The binder, an antibody Fv, covers a surface made mostly of β-strands on a DUF3244 domain-containing protein from Bacteroidales. This surface has a cluster of acidic side chains, a threonine-rich stretch and a hydrophobic patch. The structures here are models rather than measurements, so read every effect on binding as a prediction.

Target sequence: MKKNKGERPRMPAMITVDCWYGNGELSIEFRDPEGECDITVTDTATGFTVTDTFDSTLPYTIYIGTPQSATITLSTEEGNTYYGEIH

Starting design: VH: EVQLVESGGDLVKPGGSLKLSCAASGFTFSKHAMSWVRQTPDKRLEWVATIFPNGDITYYPDTVKGRFTISRDNAKNTLYLQMSSLKSEDTAMYYCTRTQQLGGGMIEAIDYWGQGTSVTVSS VL: NIMMTQSPSSLAVSAGEKVTMNCKSSQSLYHRQFKRNYLAWYQQKPGQSPKLLIYWGSTRYSGVPDRFTGSGSGTDFTLTISSVQTEDLAVYYCHQNKKPLIITFGGGTKLEIK

Folding the sequences together gives this model.
Amino acid sequence: MKKNKGERPRMPAMITVDCWYGNGELSIEFRDPEGECDITVTDTATGFTVTDTFDSTLPYTIYIGTPQSATITLSTEEGNTYYGEIH
Amino acid sequence: EVQLVESGGDLVKPGGSLKLSCAASGFTFSKHAMSWVRQTPDKRLEWVATIFPNGDITYYPDTVKGRFTISRDNAKNTLYLQMSSLKSEDTAMYYCTRTQQLGGGMIEAIDYWGQGTSVTVSS
Amino acid sequence: NIMMTQSPSSLAVSAGEKVTMNCKSSQSLYHRQFKRNYLAWYQQKPGQSPKLLIYWGSTRYSGVPDRFTGSGSGTDFTLTISSVQTEDLAVYYCHQNKKPLIITFGGGTKLEIK
């Protein structure tokens, strides 16, 4: 996931949000919680989008299946935005 | 004109099985998430199942998980609900619903409901 | 889970009167990325299926008369009918889609015309 607060993108190894994808499941865990977090997952081939919200103090899991590609956006109560992709 | 037409509702005994169908027309069926929503005799609305456009992702509340299976056949524009181990609390009007995606894929609301098919589970 | 509470459970008014009904959610329905409240209102007339009235908290669905107004944000939402018509006899439901994997409806508000 890339953090985008003040336009400071992060590359691998600079992770404040841990993200895992396997067996159709997306899992997210904040290293330092940021309050309520809104998540958006978009299948880039179809445009189909699902949204959800979760408490960033707890591990979060959502089943998204096996899209050919997807984007993930997290928007937190603290005002930070994180981006990720699944290929 | 968007149409959703449910069928297959019946009177069944507890422990029985029933398969509901919903014929869809007037839109590109394969681009929409579809859901079943039921209305119990006290008029409460209860979500039953959701299936994603390509059919590979399904969701259920705990009240029906393991007993109900939502499926779709995009070639036939048909949504299904397979119900098993039916209980008296499953008695309801079952609606086929389409989820509207506005602005290029945002799911915001159910914009079309079928007329419903009635399921009664009684001895 | 997001719990949805509607009030009142029923009310009766004369045609031409203003009606207000409320919907409260246990969590905010405002989505920070899209800046929309994921709250919809449905109308169910006797013997009919529900029909969409309002989405995104305040946006009227196509063909819905101007007398229907959705307002509020976050956790507190209101449906207002500015001048009730006899054909508005119905049960009105609110619905959250902020957590679409656990879809929840309010218990409904029955509107009667006297």

Numbering is sequential along each chain. Binder residues are marked VH or VL, and unmarked residues belong to the target. Initially, VL faces acidic Glu36, Asp38 and Asp52 and nearby threonines, while VH covers Phe48, Val50, Tyr63 and Ile64. Each round is compared with the working design, the best so far.

Round 1. What does VL K99R do?

Result: Predicted binding is about the same, and the working design stays. VL Lys99 forms a salt bridge with Asp52, rests against Thr53 and hydrogen-bonds to its backbone. Arginine keeps the salt bridge but loses Thr53. New contacts elsewhere, from VH Met106 to Thr49 and from the VL Lys98 backbone to Thr51, may offset that loss.

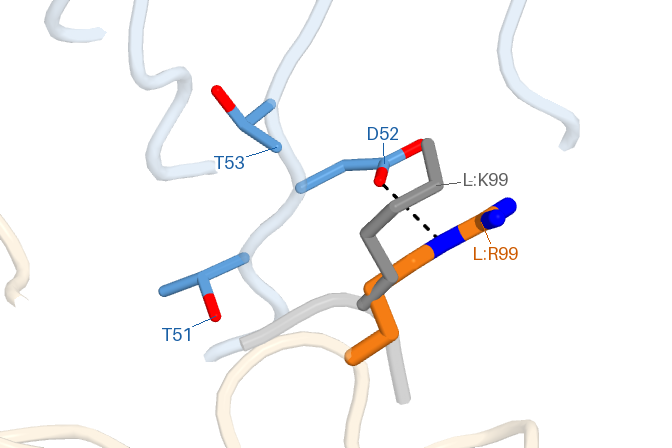
VL K99R beside Thr51, Asp52 and Thr53, with the old side chain gray, the new one orange and target residues blue. Each close-up shows one of several predicted models, with close polar atoms joined by dashes; the description keeps to bonds found in a majority of the models.

Round 2. How does VH P53I + VH I57E + VL Y38F fare?

Result: The variant is expected to be a weaker binder. In the working design, VH Pro53 meets Phe48, VH Ile57 lies against Tyr63, Ile64 and Gly65, and VL Tyr38 has no steady contact. Charged glutamate may suit that largely nonpolar patch poorly, but the variant cannot be placed reliably, so the cause is uncertain.

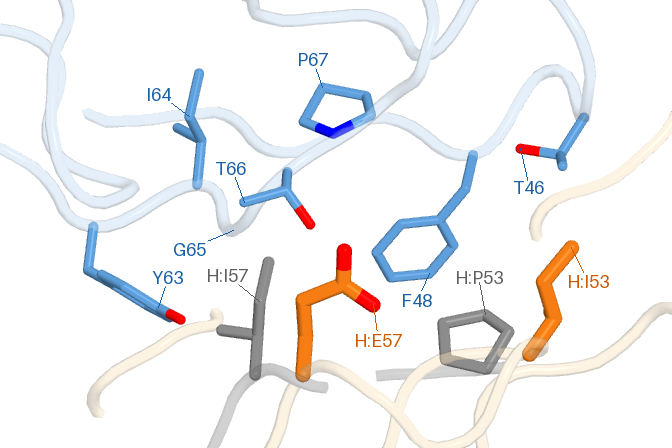
VH I57E and VH P53I with Phe48, Tyr63, Ile64 and Gly65.

Round 3. What follows from VH P53Y + VH G104W + VL Y30I?

Result: The combination is computed to be unfavorable. Beforehand, VH Pro53 touches Phe48, VH Gly104 has no consistent partner and VL Tyr30 only grazes Asp38. Large aromatics in place of proline and glycine could distort the loops, though there is no dependable pose to check this against.

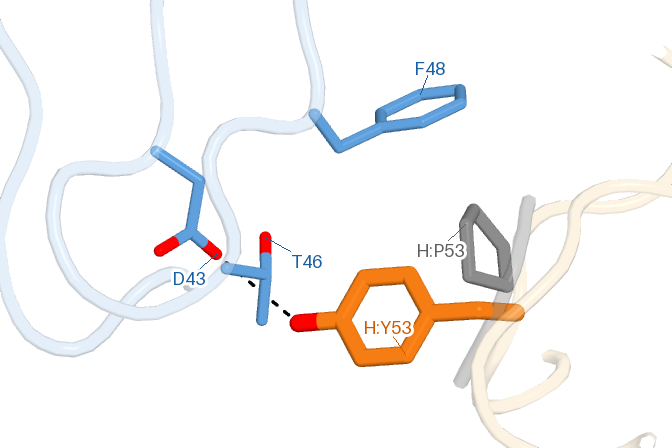
VH P53Y with Asp43, Thr46 and Phe48.

Round 4. What happens with VL R32N?

Result: Predicted binding is much weaker. VL Arg32 forms salt bridges with Glu36 and Asp38, hydrogen-bonds to Asp38 through its backbone, and lies against Ser75 and Glu77. The variant's placement is uncertain, but short, neutral asparagine probably lacks both the reach and the charge for this acidic cluster.

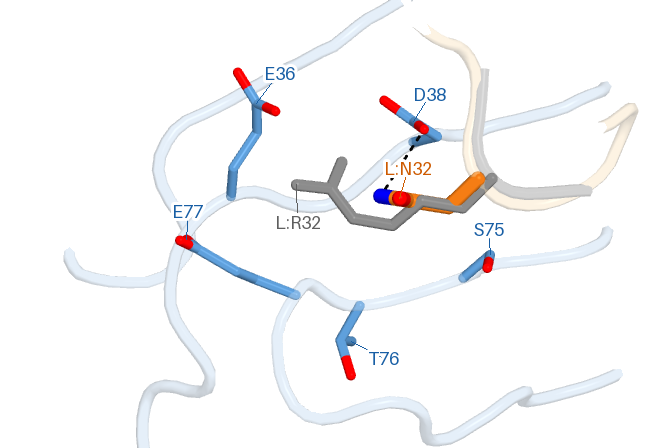
VL R32N among Glu36, Asp38, Ser75 and Glu77.

Round 5. What is the effect of VL N97T + VL K98T?

Result: The pair is predicted to destabilize the complex. VL Asn97 makes no steady contact, whereas VL Lys98 pairs with Asp38 and touches Thr53. Threonine cannot form that salt bridge, a plausible cause, although the new contacts are unresolved and neither substitution is tested alone.

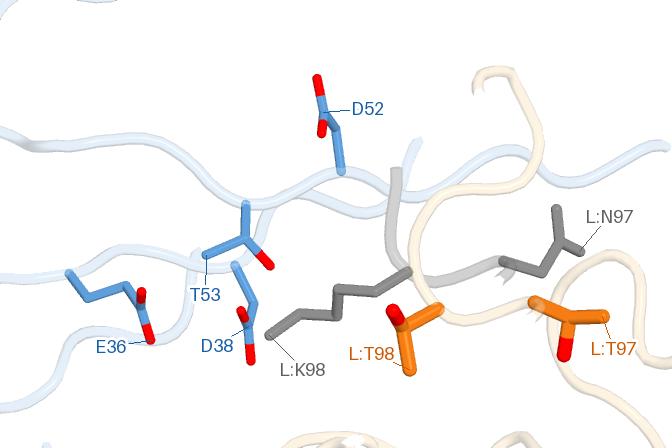
VL K98T and VL N97T with Glu36, Asp38, Asp52 and Thr53.

Round 6. How does VH F52Y + VL H31F + VL Q33I fare?

Result: This variant is expected to be a much stronger binder and becomes the working design. VL Gln33 hydrogen-bonds to Thr40 and touches Thr73; isoleucine trades that bond for packing across Asp38, Ile39, Thr40, Thr73 and Ser75. VL Phe31 keeps histidine's contacts with Asp38 and Thr51 and adds Thr40. VH Tyr52 meets Phe48 and Val50 as phenylalanine does, and VL Lys98 gains a salt bridge with Glu36. Threonine methyl groups may make this stretch receptive to nonpolar side chains, but the credit belongs to the whole set.

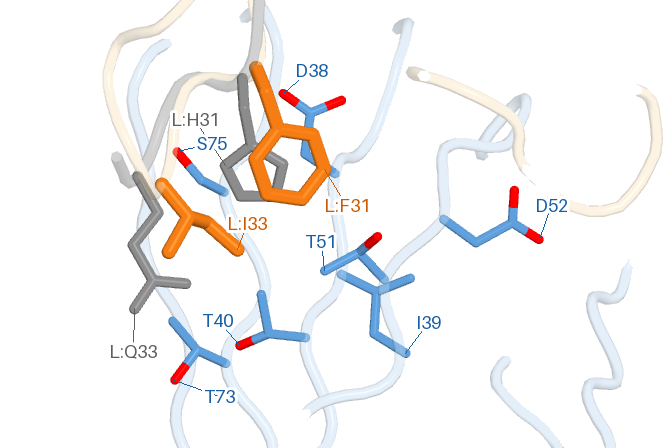
VL Q33I and VL H31F with Asp38, Ile39, Thr40, Thr51 and Thr73.

Round 7. What comes of VL F31I + VL F34Y + VL L101N?

Result: Predicted binding is far weaker. In the working design, VL Phe31 covers Asp38, Thr40 and Thr51, VL Phe34 meets Thr40, and VL Leu101 meets Ile62. No trustworthy pose emerges, but removing a ring and adding polar groups may erode this packing.

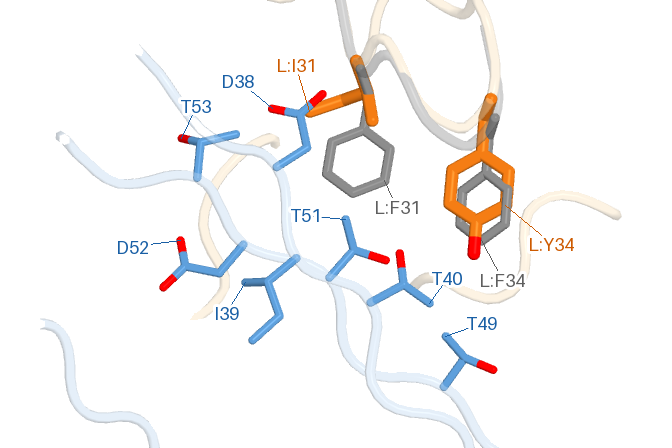
VL F31I and VL F34Y near Asp38, Thr40 and Thr51.

Round 8. What about VH P53W + VH G105Q + VL F31V?

Result: These substitutions are computed to be strongly unfavorable. Before the change, VH Pro53 rests on Phe48, and VH Gly105 now only skims Gly47, Phe48 and Thr49. Larger residues could crowd that region, while valine may be too small to span Asp38, Thr40 and Thr51 as VL Phe31 does. Without a reliable pose, both ideas are tentative.

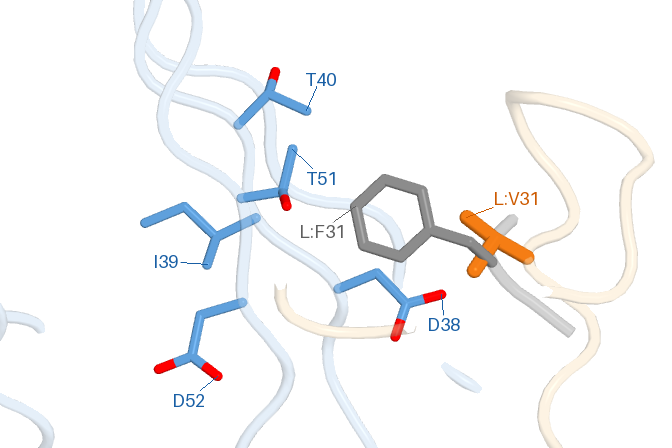
VL F31V, laid onto the earlier design's pose, with Asp38, Thr40 and Thr51.

Round 9. What does VH K31D + VL I102Q do?

Result: The pair is predicted to stabilize the complex and is carried forward. Neither original residue contacts the target steadily. Afterward, VH Asp31 just brushes Phe48, VL Gln102 still has no steady partner, and VH Gln101 loses its packing against Phe48. The contacts do not explain the gain.

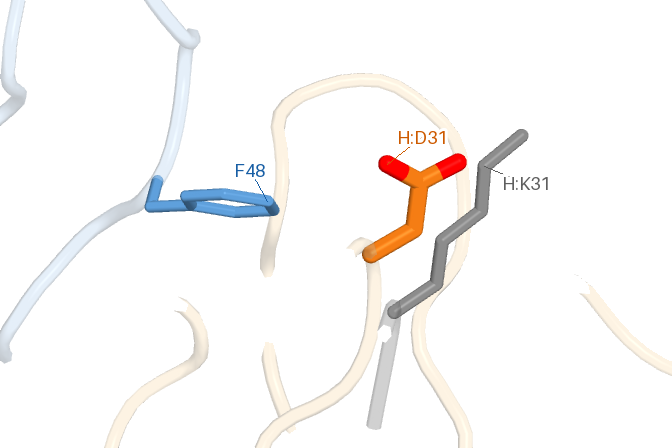
VH K31D near Phe48.

Round 10. How does VH Y52W + VH P53R compare?

Result: Predicted binding is weaker. VH Tyr52 at this stage touches Val50 and hydrogen-bonds to the Thr49 backbone. Tryptophan loses that bond while spreading over Phe48, Val50 and Ile64. VH Arg53 meets Phe48 as proline does, and VL Ile33 adds Leu74. The lost bond or the loss of proline's rigidity may outweigh the broader packing.

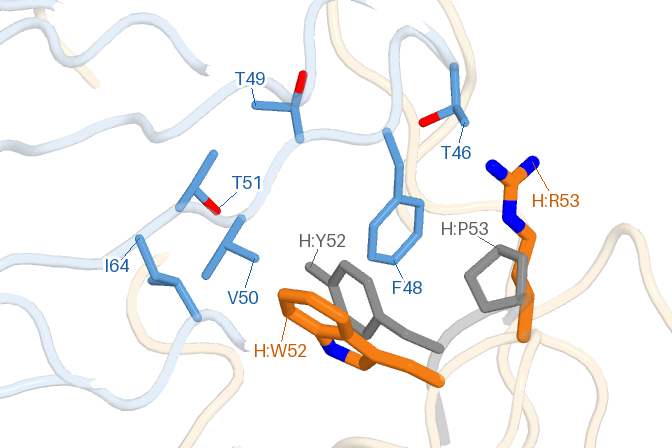
VH Y52W and VH P53R with Phe48, Thr49, Val50 and Ile64.

Round 11. What happens with VH I57F + VL Y30D + VL I33Q?

Result: The variant is expected to be a much weaker binder. It replaces VH Ile57, which lies on Tyr63 and Ile64, and the broadly packed VL Ile33. It also puts a negative charge where VL Tyr30 grazes Asp38. Poorer packing and repulsion are both plausible, but the bound arrangement is uncertain.

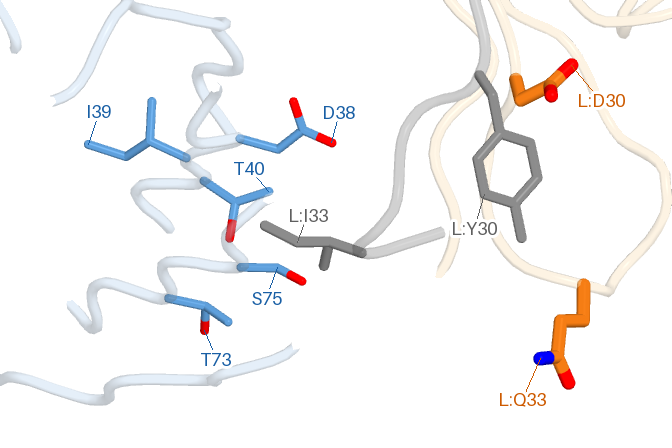
VL I33Q and VL Y30D, overlaid on the earlier design's pose, with Asp38, Thr40 and Thr73.

Round 12. What is the effect of VH G105D + VL K98R?

Result: The pair is predicted to destabilize the complex greatly. VH Gly105 lightly touches Thr49, while VL Lys98 pairs with Glu36 and rests on Thr53. Arginine preserves the charge, so its shape, or aspartate replacing a flexible glycine, may be responsible. The variant gives no clear pose to distinguish these.

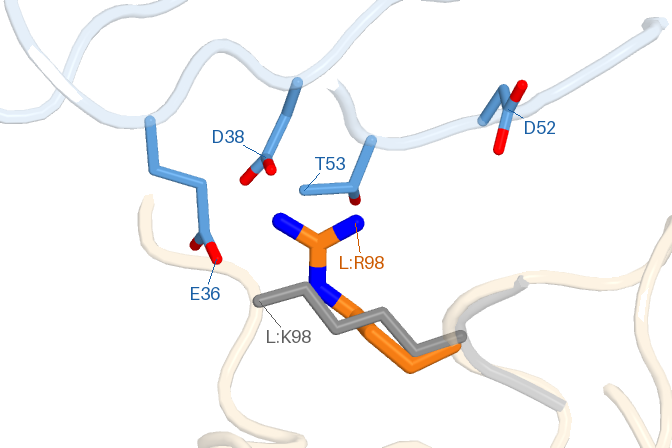
VL K98R, placed on the earlier design's pose, with Glu36, Asp38 and Thr53.

Round 13. What follows from VL P100I?

Result: Predicted binding is stronger, and the substitution joins the working design. VL Pro100 rests on Thr51; isoleucine instead lies against Asp52 and hydrogen-bonds to it through its own backbone. Proline lacks a backbone NH, so supplying one may explain the gain, which comes even though VL Lys99 loses its salt bridge with Asp52.

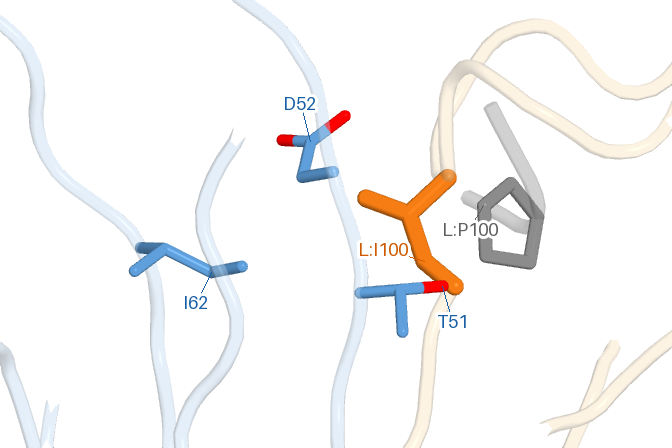
VL P100I with Thr51, Asp52 and Ile62.

Round 14. How does VH Y52W + VL Y38F + VL K98S fare?

Result: The combination is computed to be highly unfavorable. VL Lys98 forms salt bridges with Glu36 and Asp38, whereas serine only skims Thr51, Asp52 and Thr53. VL Arg32 also loses its packing against Glu36, and VL Ile100 leaves Asp52 for Val50. Packing grows elsewhere: VH Trp52 adds Phe48 and Ile64, VL Phe38 settles against Thr51, and VH Ala33 and VH Met106 gain contacts. This apparently cannot make up for the losses at the acidic residues.

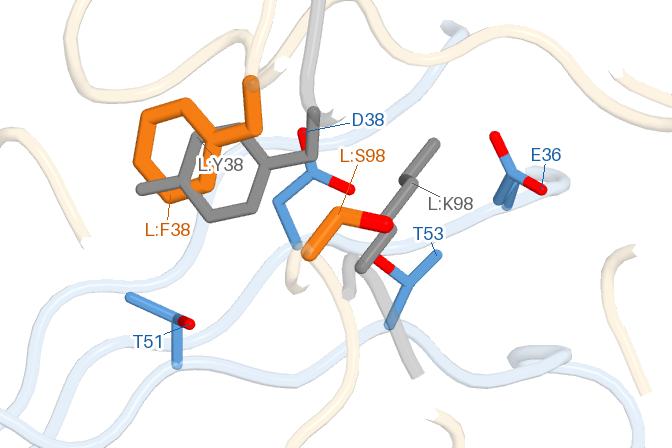
VL K98S and VL Y38F with Glu36, Asp38, Thr51 and Thr53.

Round 15. What does VL K99R do in the current working design?

Result: Predicted binding is essentially unchanged, so lysine stays. VL Lys99 now just rests on Thr53, and arginine exchanges that for a salt bridge with Glu36. Since VL Arg32 and VL Lys98 already pair with Glu36 in the working design, another partner may add little.

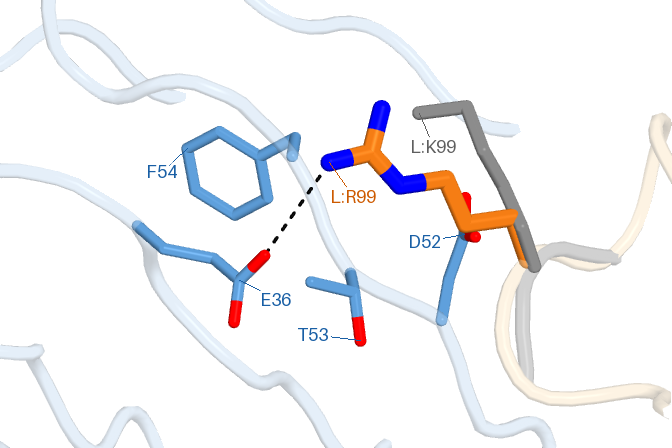
VL K99R with Glu36, Asp52 and Thr53.

The best design overall comes from round 13 and carries VH K31D + VH F52Y + VL H31F + VL Q33I + VL P100I + VL I102Q. It is expected to be a much stronger binder than the start, and its interface is modeled with confidence.

Final design: VH: EVQLVESGGDLVKPGGSLKLSCAASGFTFSDHAMSWVRQTPDKRLEWVATIYPNGDITYYPDTVKGRFTISRDNAKNTLYLQMSSLKSEDTAMYYCTRTQQLGGGMIEAIDYWGQGTSVTVSS VL: NIMMTQSPSSLAVSAGEKVTMNCKSSQSLYFRIFKRNYLAWYQQKPGQSPKLLIYWGSTRYSGVPDRFTGSGSGTDFTLTISSVQTEDLAVYYCHQNKKILQITFGGGTKLEIK

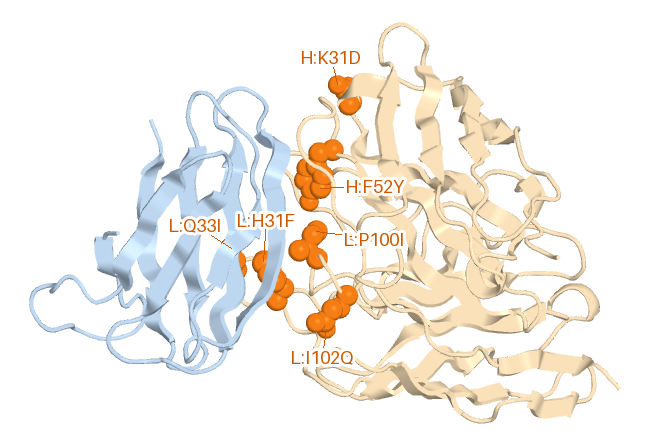
The whole final complex, with the target pale blue, the binder pale orange and side chains that differ from the start as orange spheres.

Against this target, the predictions favor long, positive side chains at Glu36 and Asp38, supplied by VL Arg32 and VL Lys98. The evidence is clearest for VL Arg32, whose replacement is tested alone. Around Thr40 they favor nonpolar packing from VL Phe31, VL Ile33 and VL Phe34. At VL position 100, isoleucine is preferred to proline, possibly for its backbone hydrogen bond to Asp52, while VL position 99 accepts lysine or arginine. The hydrophobic patch is covered by VH Tyr52, VH Pro53 and VH Ile57, with VH Tyr59 hydrogen-bonding to the Tyr63 backbone.

The predictions argue against removing positive charge near the acidic cluster, shrinking VL Phe31, or putting larger residues at VH Pro53 and VH Gly105, although most of these warnings rest on combined substitutions. Broader packing or a new salt bridge does not by itself ensure stronger predicted binding, so weigh each new contact against what it displaces.